A leucine, one helical turn from an aspartate, marked the site examined here on the DUF3343 domain-containing protein from an Oscillospiraceae bacterium. The binder was a nanobody of 125 residues, numbered sequentially along its chain rather than by an antibody scheme.

Target sequence: MDFAIIAFSSSTAANRLKKLALERNFYGVTIQQTPRALSQNGCSYSIRCPISTLTGLLGLADSYGVTHGYVYRESVDAAGRTFYQRMS

Starting nanobody: QVQLVETGGGLVQAGGSLRLSCAASGRYFFLYAMAWFRQAPGTEREFVALINILDSTKYADSVKGRFVISRDNDKNMAYLQMNSLKSEDTAIYYCGAGSGFDNRGLTKESAYDYWGQGTQVTVSS

Predicted complex (target, then binder):
Amino acid sequence: MDFAIIAFSSSTAANRLKKLALERNFYGVTIQQTPRALSQNGCSYSIRCPISTLTGLLGLADSYGVTHGYVYRESVDAAGRTFYQRMS
Amino acid sequence: QVQLVETGGGLVQAGGSLRLSCAASGRYFFLYAMAWFRQAPGTEREFVALINILDSTKYADSVKGRFVISRDNDKNMAYLQMNSLKSEDTAIYYCGAGSGFDNRGLTKESAYDYWGQGTQVTVSS
């Protein structure tokens, strides 16, 4: 299963989206420190979610005016290493 | 929520190439599967190619090896490179956008909620 990483420059925005998601029974949604490979732009906080939930989460962010940074696909290569591809 | 505009159609000789473009407007283009369908006079709209949100592609048997679908999420664009064109490729080509990512379901017209107005492709012999 692939995951998505939604980057945030604000912990307030990340926490708000997670709270909205929990209130609407989104599961598998976690807040984490932005992966080191993605932290070049000062987005220190991220939401990690199953890729299947991404459309709903971003719709929720849009409906409530929650600002976020780039969105990435998280994958694992043949050597078992995690890598990221920007989707947005 | 998403508006689509196709460009790149025209008249081309058999054996030639065309590249169709589909410009999308609206937020979160990268969350949509994109497809090309076509319709010739007197026929139903038929599936040509799709690319889902994970960049997985599928093609109709009639176009495999000749057509290539691609997308550019930074530019909100989808493309259809059409090579080795044949007279039976003559049709109006439509770009569609939908929210699923299962390629088997995405070959059906009903999987796409947003459509462009179409662009005419005419292949002369």

All structures and effects on binding were computed, not measured. Each trial altered the best design so far, called the baseline, and was judged against it. The starting nanobody could not be placed reliably on the target, so its contacts were unknown.

The first trial put isoleucine in place of Phe30, in the nanobody's CDR1 loop. With this substitution, the binder was predicted to grip the target worse. Its placement stayed uncertain, so no contact explained the cost of trading a flat aromatic ring for a smaller, branched side chain.

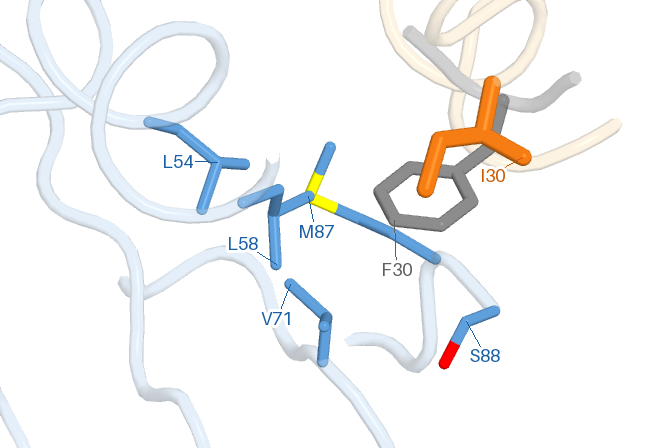
Isoleucine (orange) in place of Phe30 (gray), with target residues including Leu58, Val71 and Met87 in blue. In every panel, a dashed line is a polar contact in that particular model; the text follows the consensus of the predictions, so the two can differ.

Leucine in place of Tyr28, also in CDR1, was computed to be unfavorable for binding. The position stayed hydrophobic but lost its ring and hydroxyl, and without a dependable pose neither loss could be singled out.

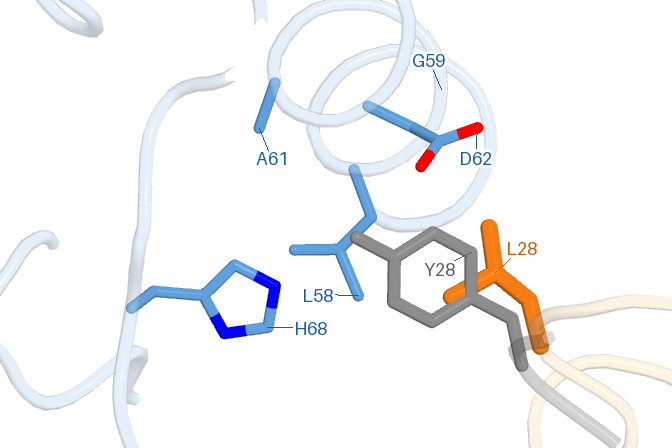
Leucine in place of Tyr28, with the target's Leu58, Asp62 and His68.

The third trial combined proline in place of Leu31 in CDR1 with isoleucine in place of Leu54 in CDR2. Once both were introduced, the nanobody became a weaker binder in the prediction, still without a settled pose. Proline's backbone restraint or isoleucine's branch near the main chain may have disturbed a loop.

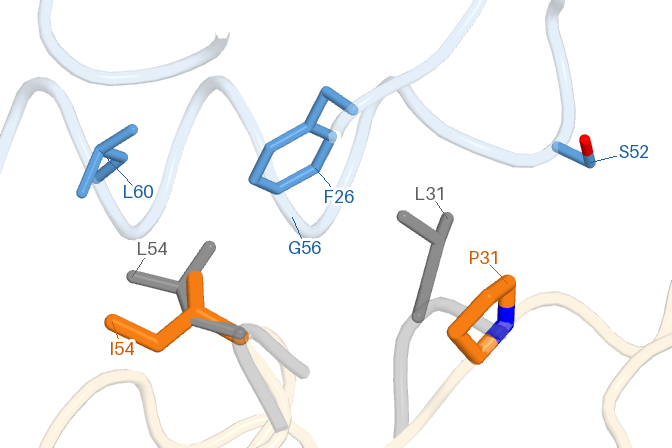
Proline in place of Leu31 and isoleucine in place of Leu54, with the old binder laid onto the new pose by the target's Phe26, Ser52, Gly56 and Leu60.

Another variant carried phenylalanine in place of Leu31 and methionine in place of Ile53 in CDR2; predicted affinity decreased relative to the baseline. Both positions remained nonpolar, which hinted that shape mattered, although no reliable contacts showed where.

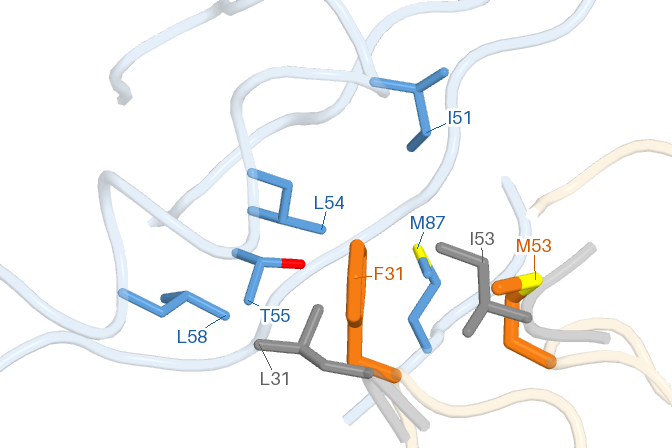
Phenylalanine in place of Leu31 and methionine in place of Ile53, with the target's Ile51, Leu54, Thr55, Leu58 and Met87.

With glutamine in place of Tyr28, the modelled binder gripped the target worse. No clear pose emerged, but a polar amide was apparently an inadequate stand-in for tyrosine's hydroxyl-bearing ring.

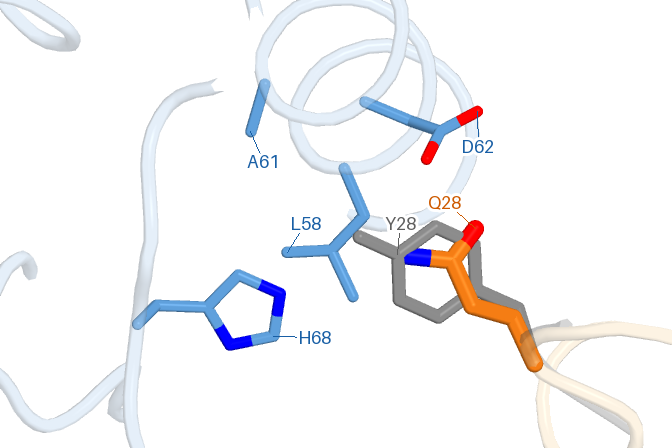
Glutamine in place of Tyr28, with the target's Leu58, Asp62 and His68.

Methionine in place of Tyr112, in the CDR3 loop, had essentially no effect on predicted binding and was not adopted. The placement remained unresolved, and the ring at this position may simply have contributed little.

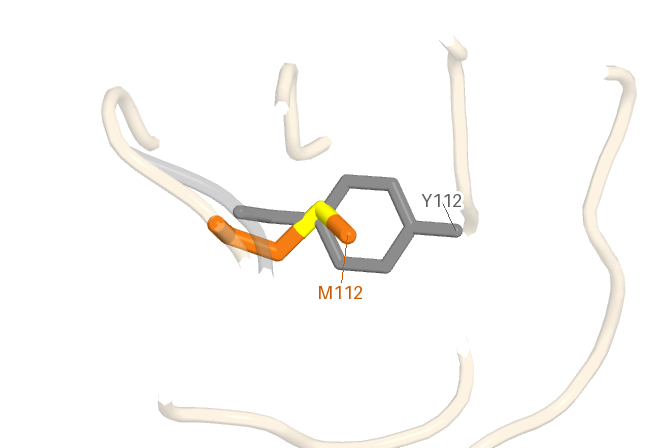
Methionine in place of Tyr112, with no target residue near enough to be drawn.

Once proline was introduced in place of Tyr28, the nanobody was expected to be a weaker binder. Proline removed both the aromatic side chain and a backbone hydrogen-bond donor, but the pose was too uncertain to reveal which mattered.

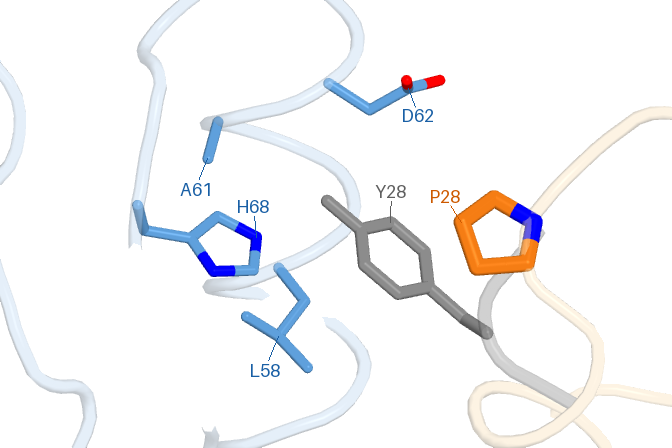
Proline in place of Tyr28, with the target's Leu58, Asp62 and His68.

The eighth trial set isoleucine in place of Arg27 in CDR1; computed affinity fell relative to the baseline, which was still the starting design. The lost positive charge was a possible cause, though the variant offered no trustworthy contacts to support this.

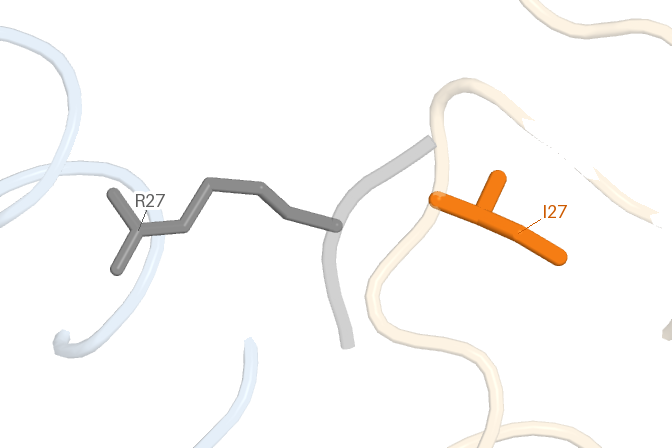
Isoleucine in place of Arg27, with the old binder laid onto the new pose and no target residue close enough to show.

Next came leucine in place of Phe101, a CDR3 residue with no established contacts. With this substitution, the binder was predicted to grip the target better, and it became the baseline. The nanobody now took a definite pose, with Leu101 resting against the target's helical residues Ile51 and Ser52. A compact aliphatic side chain probably fitted beside that isoleucine more easily than a broad, rigid ring.

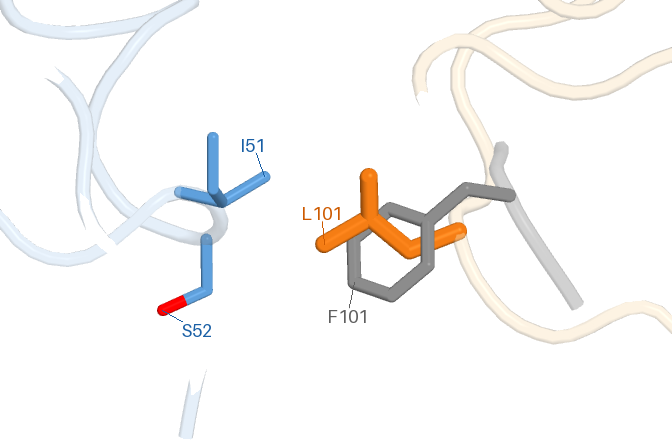
Leucine in place of Phe101, with the target's Ile51 and Ser52.

Arginine in place of Leu101 then altered the residue that had just met the target's Ile51 and Ser52. The computed effect on binding was unfavorable, and leucine stayed. The pose became uncertain again. Together, the three residues tried here suggested a patch suited to a moderate hydrophobic group and less receptive to a ring or a charge.

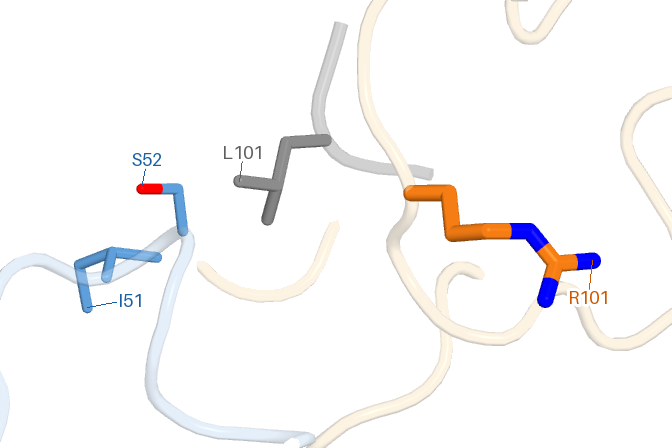
Arginine in place of Leu101, with the variant laid onto the earlier design's pose by the target's Ile51 and Ser52.

The eleventh trial paired lysine in place of Tyr28 with leucine in place of Phe30. In the baseline, Tyr28 lay against the target's Leu58, Asp62 and His68 and formed a hydrogen bond with the histidine, while Phe30 touched the target's Leu58, Val71, Met87 and Ser88. Once the pair was introduced, the nanobody became a far weaker binder in the prediction, and it lost its defined pose. Leucine may have been too small to span helix and strand as the phenyl ring had, but its effect could not be separated from that of lysine.

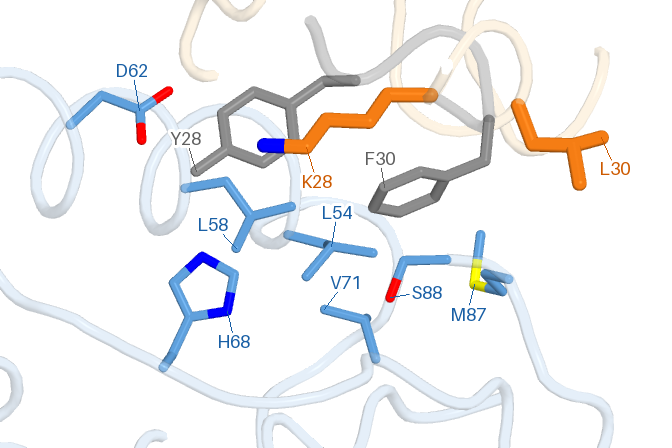
Lysine in place of Tyr28 and leucine in place of Phe30, with target residues including Leu58, Asp62, His68, Val71 and Met87.

A further variant had leucine in place of Ile53, which touched the target's Met87, and arginine in place of Ser99, a CDR3 residue with no lasting target contact. Predicted affinity increased relative to the baseline, and both substitutions were carried forward. Leu53 kept the contact with Met87, and Arg99 reached the target's Thr55. Arginine's length may have closed a gap that serine left open, or leucine may have fitted the methionine more closely; neither substitution was tested alone.

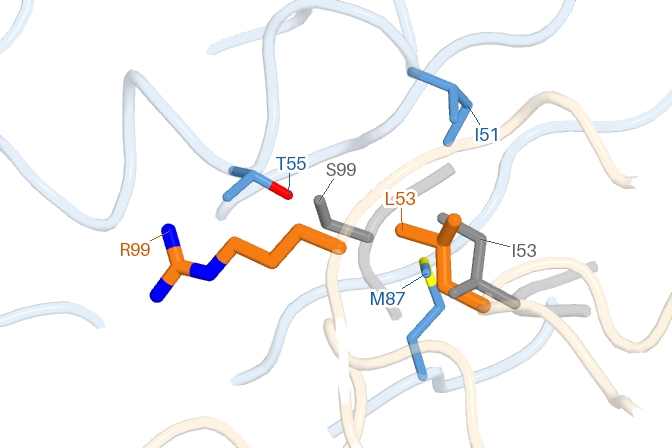
Leucine in place of Ile53 and arginine in place of Ser99, with the target's Ile51, Thr55 and Met87.

Glutamine in place of Tyr28 was retried on this baseline, where the tyrosine still met the target's Leu58, Asp62 and His68. With glutamine, the binder was again predicted to grip worse. Gln28 formed a hydrogen bond to the backbone of Leu58 but gave up the ring's packing and the bond to His68. The new polar contact apparently did not repay those losses.

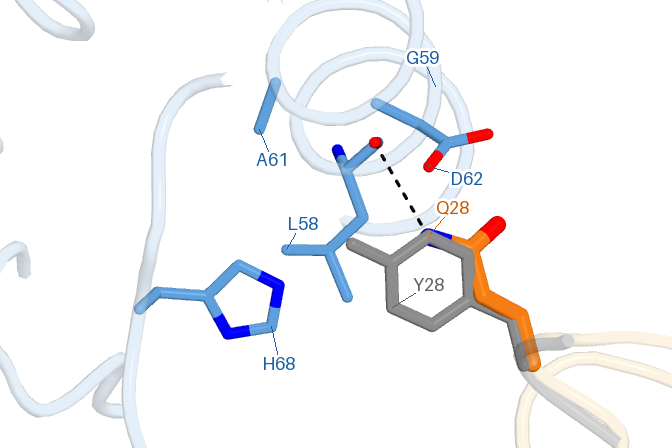
Glutamine in place of Tyr28, with the target's Leu58, Gly59, Ala61, Asp62 and His68.

Histidine in place of Phe30 changed the ring that lay among the target's Leu58, Val71, Met87 and Ser88. The substitution was computed to be strongly unfavorable for binding, and no reliable placement survived. Histidine, though aromatic, is smaller and more polar, and stripping water from its nitrogens was probably costly in such nonpolar surroundings. Taken with the earlier isoleucine result, this pointed to a need for both a ring and hydrophobic character.

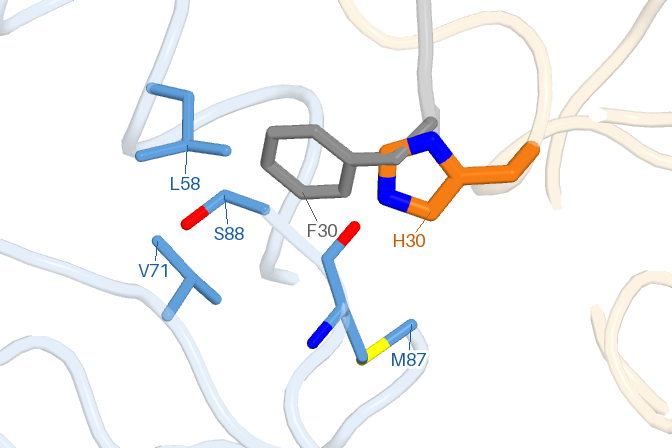
Histidine in place of Phe30, with the target's Leu58, Val71, Met87 and Ser88.

The fifteenth trial put tryptophan in place of the binder's Leu54 and glutamine in place of Arg99. The leucine had leaned on the target's Ile51 and Arg73, with a backbone hydrogen bond to the latter, and Arg99 had touched the target's Thr55. Once both were introduced, the modelled nanobody became a much weaker binder and could no longer be positioned with confidence. The bulky indole may have crowded CDR2, although the loss of arginine could also have contributed.

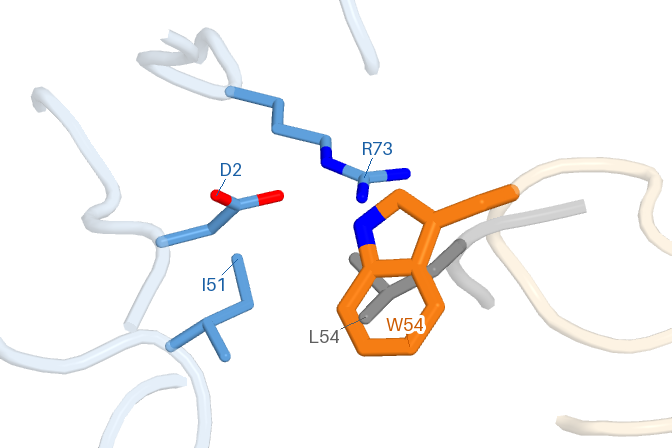
Tryptophan in place of the binder's Leu54, with the target's Asp2, Ile51 and Arg73.

Arginine in place of the binder's Leu54 was then tried alone, at the same contact with the target's Ile51 and Arg73; predicted affinity dropped far below the baseline. The pose was lost as well. A plausible reading was that the substitution removed a nonpolar partner for Ile51 while setting a positive charge beside that of Arg73.

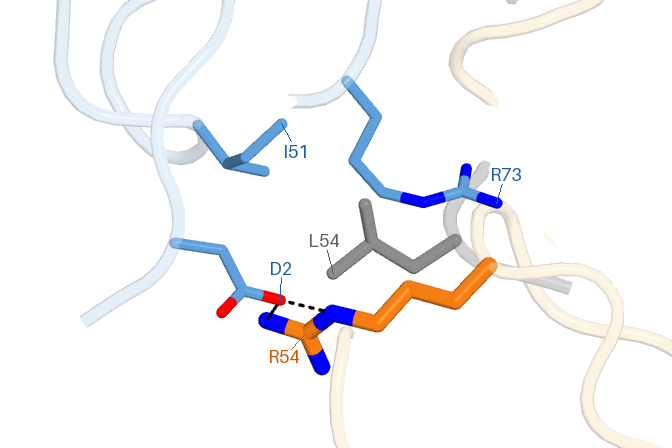
Arginine in place of the binder's Leu54, with the target's Asp2, Ile51 and Arg73.

Tryptophan in place of Leu31 enlarged a CDR1 residue that sat against Leu54, Thr55 and Leu58 of the target's helix. With tryptophan, the binder was expected to grip far worse, and its placement became unclear. The helix probably left too little room for a double ring, an inference consistent with the paired trials in which phenylalanine or proline had replaced this leucine.

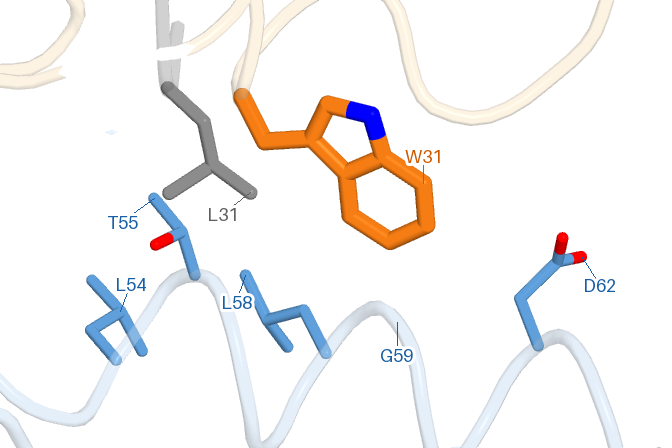
Tryptophan in place of Leu31, with target residues including Leu54, Thr55 and Leu58.

Arginine in place of Tyr28 exchanged the ring that lay against the target's Leu58, Asp62 and His68 and hydrogen-bonded to the histidine. The predicted effect on binding was favorable, and the substitution was kept. Arg28 preserved the packing against Leu58 and the hydrogen bond to His68, and it added a salt bridge with Asp62. Its aliphatic stem and guanidinium tip seemed to cover both of tyrosine's roles, as leucine, proline and glutamine presumably could not. Lysine offered the same charge but had been tried only alongside the loss of Phe30.

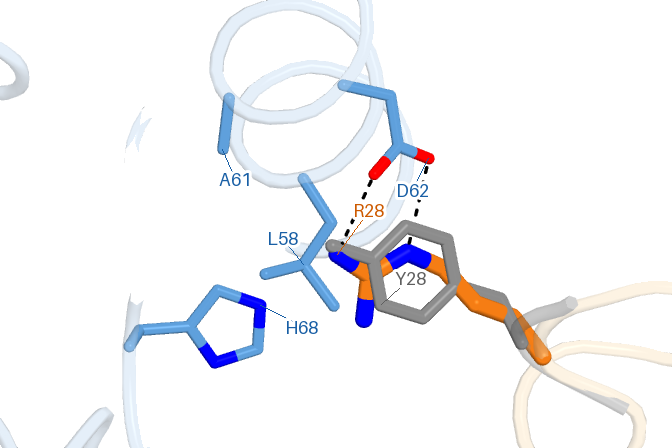
Arginine in place of Tyr28, with the target's Leu58, Asp62 and His68.

The best design overall therefore carried arginine in place of Tyr28, leucine in place of Ile53, arginine in place of Ser99 and leucine in place of Phe101. It was predicted to bind far better than the starting nanobody, although its interface was modelled with only moderate confidence.

Final nanobody: QVQLVETGGGLVQAGGSLRLSCAASGRRFFLYAMAWFRQAPGTEREFVALINLLDSTKYADSVKGRFVISRDNDKNMAYLQMNSLKSEDTAIYYCGAGRGLDNRGLTKESAYDYWGQGTQVTVSS

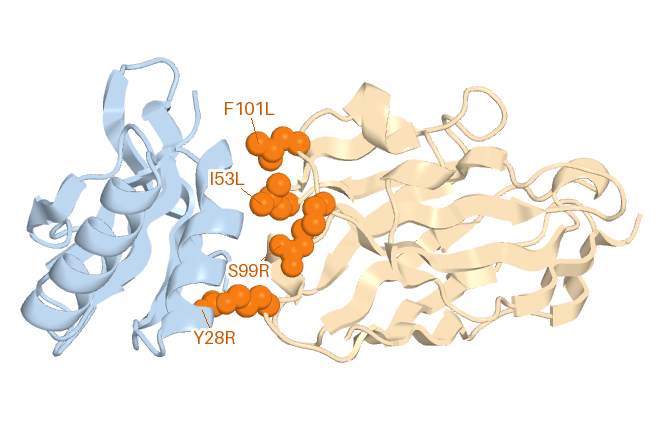
The whole final complex, with the target in pale blue, the binder in pale orange and the side chains that differ from the start as orange spheres.

The predictions favored a closely fitted hydrophobic center. The binder's Phe30 supplied a nonpolar ring among the target's Leu58, Val71 and Met87. Leucines supplied the surrounding packing: the binder's Leu31 against the target's Leu54, Thr55 and Leu58, its Leu53 against Met87, its Leu54 against Ile51 and Arg73, and its Leu101 against Ile51 and Ser52.

Around that center, the favored design used long or polar side chains. The binder's Arg27 and Arg28 both formed salt bridges with the target's Asp62, and its Arg99 reached Thr55. In the framework, which no trial probed, Asn73 hydrogen-bonded to the backbone of the target's Met87, and Asp74 paired with the target's Arg86.

The substitutions to avoid, by these predictions, were a smaller or more polar residue at binder position 30, a bulky ring at 31 or 101, arginine at 54 or 101, and isoleucine for the arginine at 27. Position 28 was best served by a side chain that could lie against the target's Leu58, hydrogen-bond to His68 and bring a positive charge to Asp62.